Mutating a helical minibinder against a TonB-dependent receptor

The starting design is a 79-residue minibinder that lays its first and third helices against a TonB-dependent receptor from Bacteroidia. The target sequence may represent just one domain of the receptor.

Target: MRTFLIATIAMMLTISASATEKEKNTTVSESESSSVMVISGTITDSLTGEPLAGVEVQIEGAGVKSYTNFDGNFTFKDLTPGEYKLVTSYISYDKATEPLILNERETKVKIELENSK

Starting design: DDDDDEEDLKELEEILEHNLDFLSQILEEIRAALNKASAGQRAAVAAKFASPRSVRALRRFLARNFRERQRILERYLSQ

All structures and outcomes here are computed predictions, with no measurements behind them.

On helix 1 of the binder, H18 and Q25 hydrogen-bond to the backbone of target G54 and Y67, respectively, while D21 and F22 lie against target Y67. Binder F22, I26, S54, A57 and L58 surround target F70, a loop residue. On helix 3, binder F61 rests on target G54 and Y90, and binder R60 and R64 form salt bridges with target E50. Binder I15, R64, N65 and E68 gather around target I91. Each trial mutates the best design so far, called the reference, and only improvements are carried forward.

Trial 1, F61T, is predicted to destabilize binding. The binder's phenylalanine covers target G54 and Y90, whereas the threonine variant cannot be placed with confidence. A small polar side chain probably leaves too much of this surface uncovered.

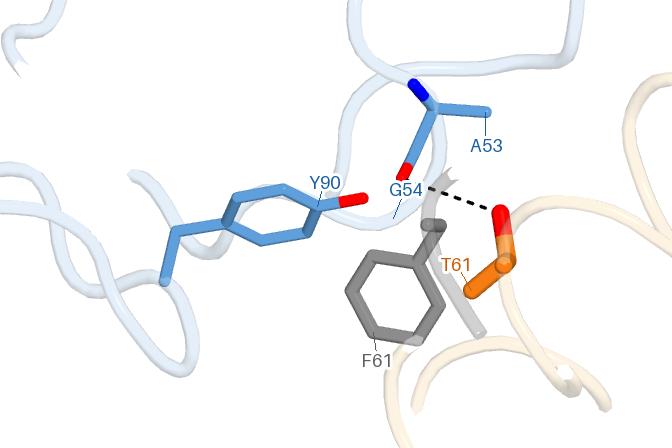
F61T beside target A53, G54 and Y90, with the old side chain gray, the new one orange and target residues blue. Here and below, any dashes link polar atoms that lie close in one sampled model; only those that persist from model to model count as bonds in the text.

Carrying A37G+R42K+R53E in trial 2, the modelled complex appears less stable than the reference. Binder A37 and R42 have no lasting target contact, and R53 only grazes target D71. The variant has no reliable pose. Glutamate might repel that aspartate, or glycine might loosen the binder's loop, but the effects cannot be separated.

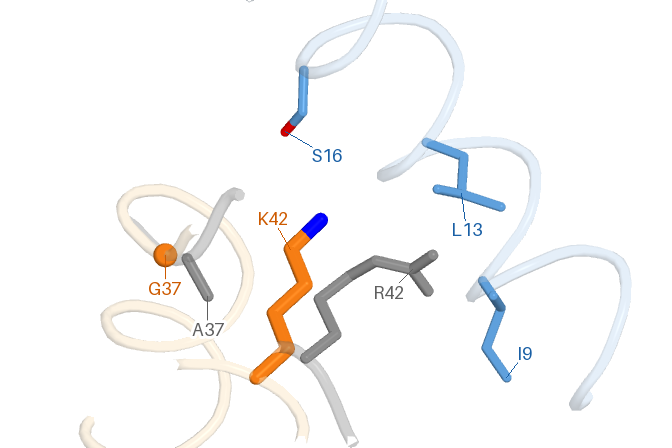
R42K and A37G laid onto the earlier pose, with target I9, L13 and S16.

In trial 3, R64E is predicted to make the binder neither tighter nor looser. The arginine's salt bridge to target E50, hydrogen bond to target Y90 and surrounding packing give way to a hydrogen bond with target S92. Binder R60 may compensate by gaining a salt bridge to target D45 and a hydrogen bond to target Y93. The starting design remains the reference.

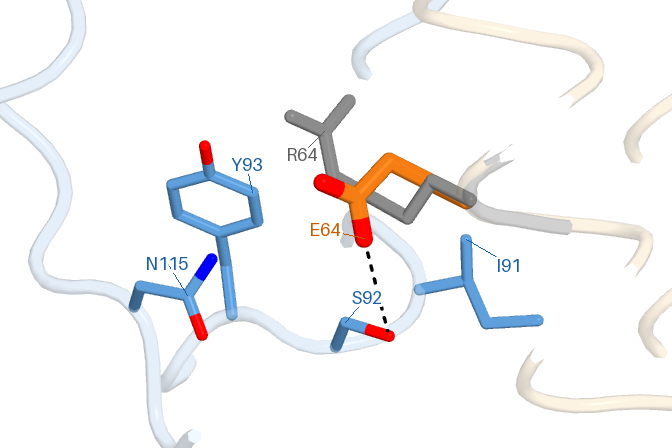
R64E with target I91, S92, Y93 and N115, the old binder laid onto the new pose.

Introduced in trial 4, I15L+L16R+S54N produces a computed gain in binding and becomes the reference. Binder L15 still meets target I91, binder N54 still meets target F70, and binder R16 has no steady partner. Binder R64 even loses its salt bridge to target E50. The contacts do not explain the gain, and no single mutation can be credited.

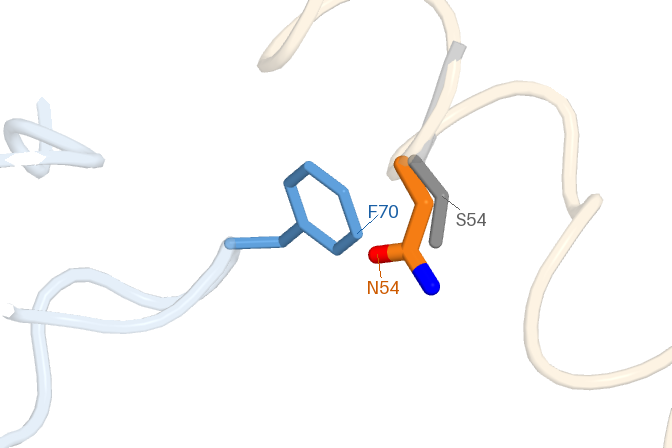
S54N with target F70, the old binder laid onto the new pose.

N35Q+L58T, in trial 5, seems to diminish predicted affinity. Binder position 35 stays out of contact, and T58 touches target F70 as the leucine does. However, the pose shifts: binder F22 gains packing on target F70, while binder F61 and R64 lose theirs on target Y90 and Y93, respectively. The smaller, more polar threonine may seat the helix less well.

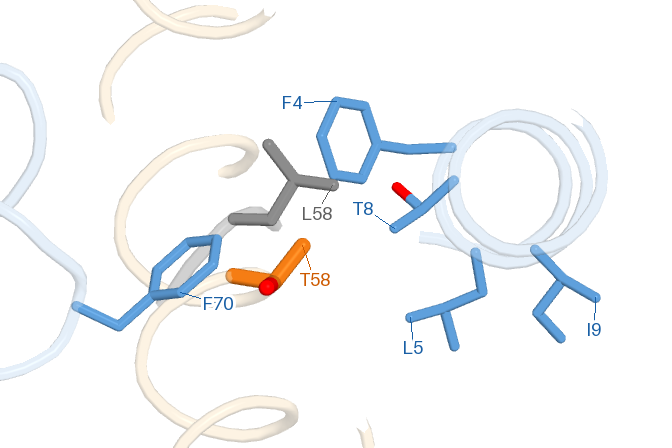
L58T with target F4, L5, T8, I9 and F70.

The D21W+N35Q+A57M variant of trial 6 is expected to associate far less readily than the reference. Before mutation, binder D21 forms a salt bridge with target K65 and a hydrogen bond with target Y67, binder A57 lies against target F70, and binder N35 is free. Afterward, no dependable arrangement emerges. Added bulk at either contact position could crowd the interface.

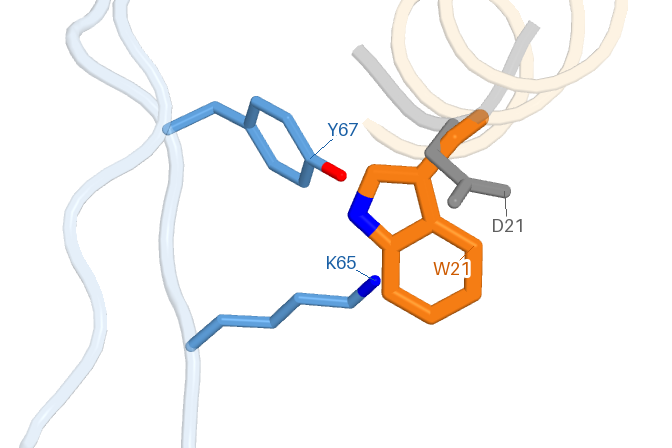
D21W laid onto the earlier pose, with target K65 and Y67.

Trial 7, D21G, is predicted to stabilize binding and becomes the reference. Glycine gives up the salt bridge to target K65 and the hydrogen bond to target Y67, which it now only brushes. Polar contacts do not always repay the cost of stripping water from a charged group, and removing the side chain may also let the helix settle more comfortably.

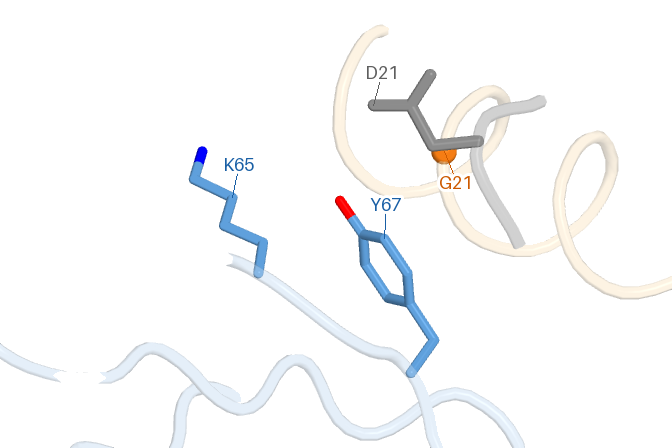
D21G with target K65 and Y67.

With N19K+R59V in trial 8, the modelled complex appears more stable, and both mutations join the reference. Neither new residue holds a target contact, and binder L27 loses its packing on target M12. The old binder R59 lightly touches target R2, so relief of charge repulsion is plausible, although its effect is not separated from that of N19K.

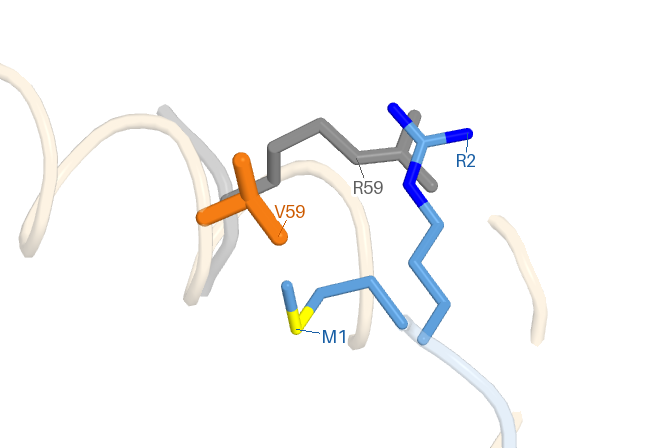
R59V with target M1 and R2.

In trial 9, V45I+A50K+E68R is predicted to make a far looser binder. Of the three original residues, only E68 contacts the target, at I91, and the variant's placement is uncertain. A longer, oppositely charged side chain there is a reasonable suspect, but the helix 2 mutations may contribute.

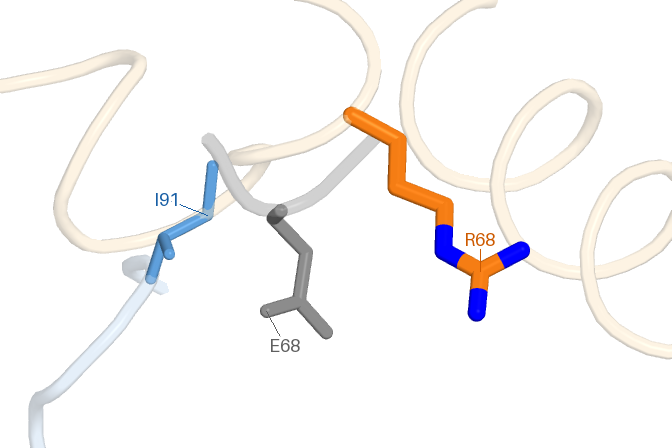
E68R laid onto the earlier pose, with target I91.

Introduced in trial 10, D3E+R53K+N65V produces no net change in computed binding. In the reference, binder R53 hydrogen-bonds to the backbone of target F70 and pairs with target D71; here the lysine does neither. Binder V65 preserves the packing on target I91, and binder position 3 remains free. The pose shifts and brings binder H18 against target Y90, perhaps offsetting the losses.

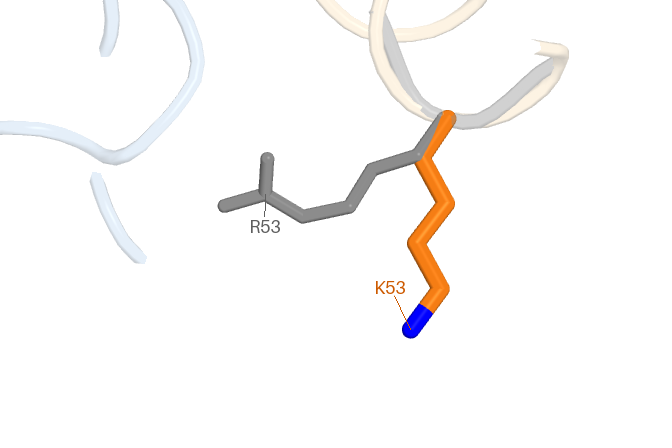
R53K, the old binder laid onto the new pose, with no target residue close enough to draw.

R16L+F61Y, in trial 11, seems to diminish predicted affinity greatly. Binder position 16 has no steady contact either way. Binder Y61 retains the contacts with target G54 and Y90 and adds target I91, but the pose moves. The extra hydroxyl may be awkward to bury, or losing binder R16 may matter indirectly. An added contact does not by itself make a better interface.

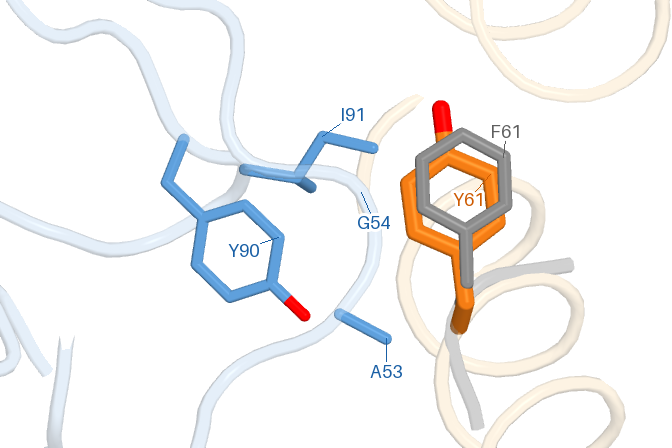
F61Y with target A53, G54, Y90 and I91.

The D2S+L34Y+V45I variant of trial 12 is expected to associate about as readily as the reference. Binder positions 2 and 45 stay off the target, and Y34 loses the leucine's contact with target L13, which suggests that this contact is dispensable. Because V45I is tolerated here, it is a less likely cause of the loss in trial 9.

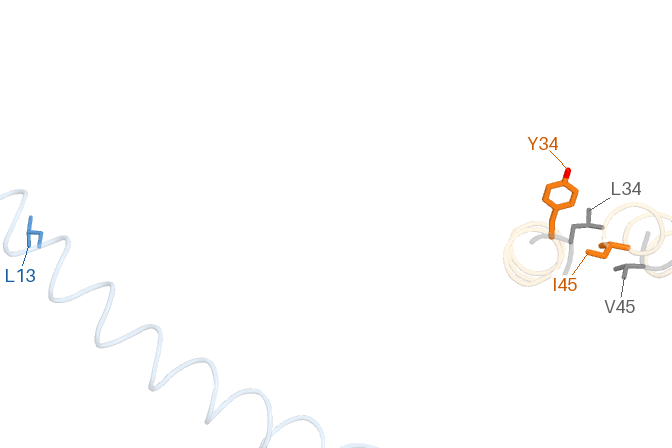
L34Y and V45I with target L13.

Trial 13, K48D, is predicted to destabilize binding severely. Neither residue at this helix 2 position holds a target contact, so the interface offers no direct explanation. Aspartate reverses the charge and is a poor helix former, and either property could disturb the binder's own structure.

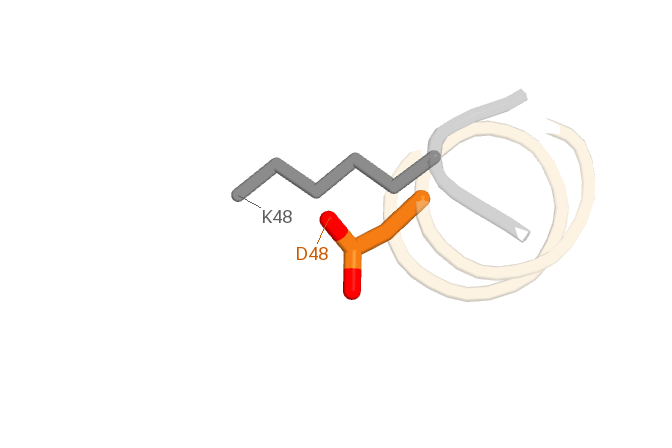
K48D, with no target residue close enough to draw.

Carrying R53K alone in trial 14, the modelled complex appears about as stable as the reference. Lysine keeps the salt bridge to target D71 but loses the hydrogen bond to the backbone of target F70. Together with trial 10, this suggests that the binder does not specifically need arginine here.

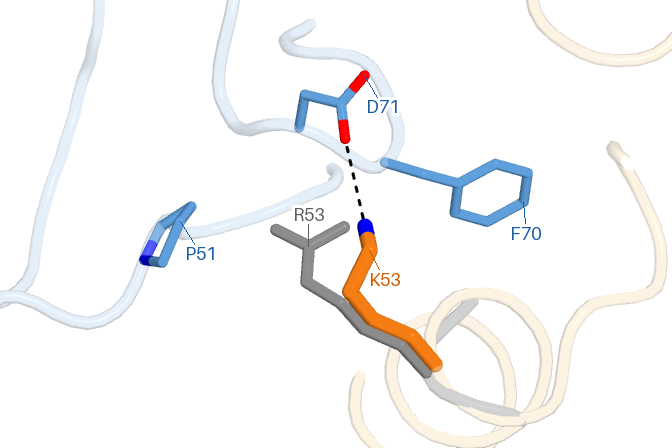
R53K with target P51, F70 and D71.

In trial 15, G21Y is predicted to make a much looser binder. Glycine just skims target Y67, whereas the tyrosine variant finds no convincing pose. Limited room would fit everything tried at binder position 21: glycine improves on aspartate, tyrosine does badly alone, and tryptophan does badly in combination.

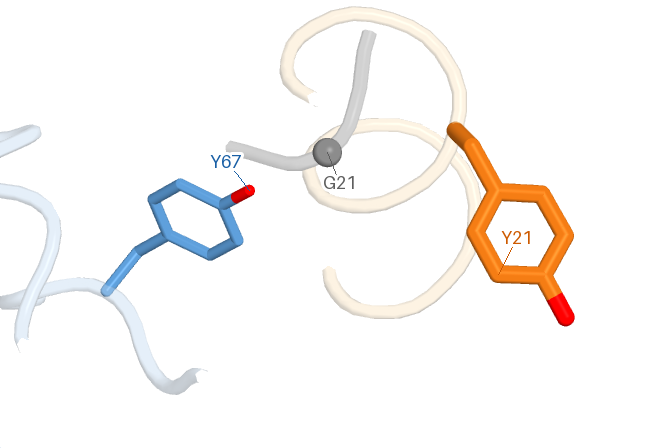
G21Y laid onto the earlier pose, with target Y67.

Introduced in trial 16, L15E+V55I+E74R produces a large computed loss in binding. Binder E15 scarcely reaches target I91, against which the leucine packs. Binder position 55 trades packing on target R2 for a glancing contact with target L5, and binder position 74 stays free. Placing a charge beside a hydrophobic target residue is a likely cost, though the trial does not isolate it.

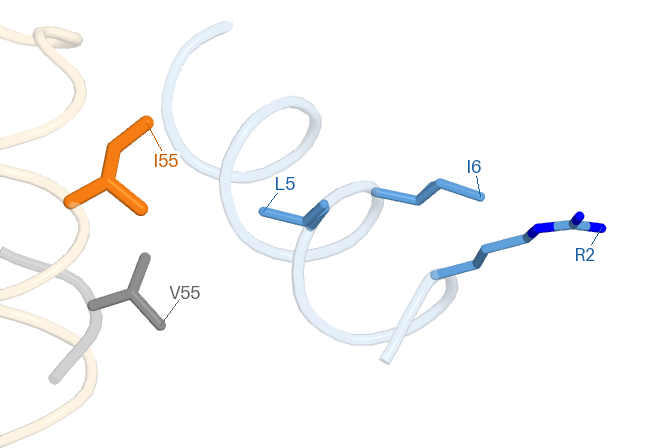
V55I with target R2, L5 and I6.

The best design is the reference established in trial 8. It carries I15L+L16R+N19K+D21G+S54N+R59V and is predicted to bind far better than the start, with a confidently modelled interface.

Final design: DDDDDEEDLKELEELREHKLGFLSQILEEIRAALNKASAGQRAAVAAKFASPRNVRALVRFLARNFRERQRILERYLSQ

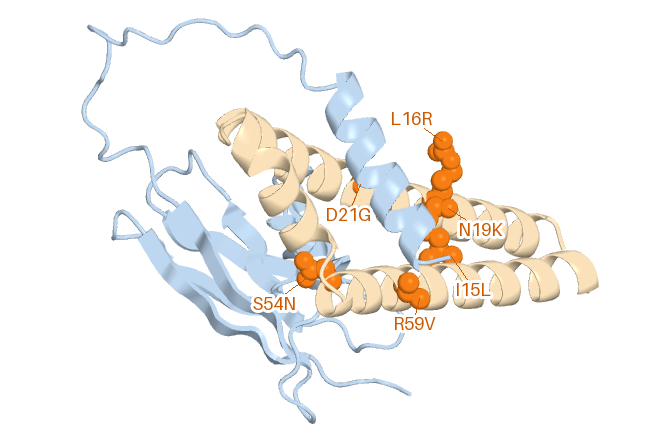
The whole final complex, with the target pale blue, the binder pale orange and side chains that differ from the start as orange spheres.

Against this target, the predictions favor two helices that cover its aromatic and aliphatic side chains. Binder I26, N54, A57 and L58 enclose target F70, while binder L15, R64, N65 and E68 surround target I91. Binder F22 and F61 lay aromatic rings against target G54, and binder H18 and Q25 supply hydrogen bonds to the target backbone. The clearest preferences, drawn from single mutations, are glycine at binder position 21, phenylalanine over threonine at 61, and lysine over aspartate at 48, outside the interface. Binder position 53 accepts lysine, and 64 even accepts glutamate.

The predictions disfavor bulk at binder position 21, opposite target Y67. More tentatively, because the evidence comes from combined mutations, they favor keeping leucine at binder positions 15 and 58 and avoiding tyrosine at 61 and arginine at 59 or 68.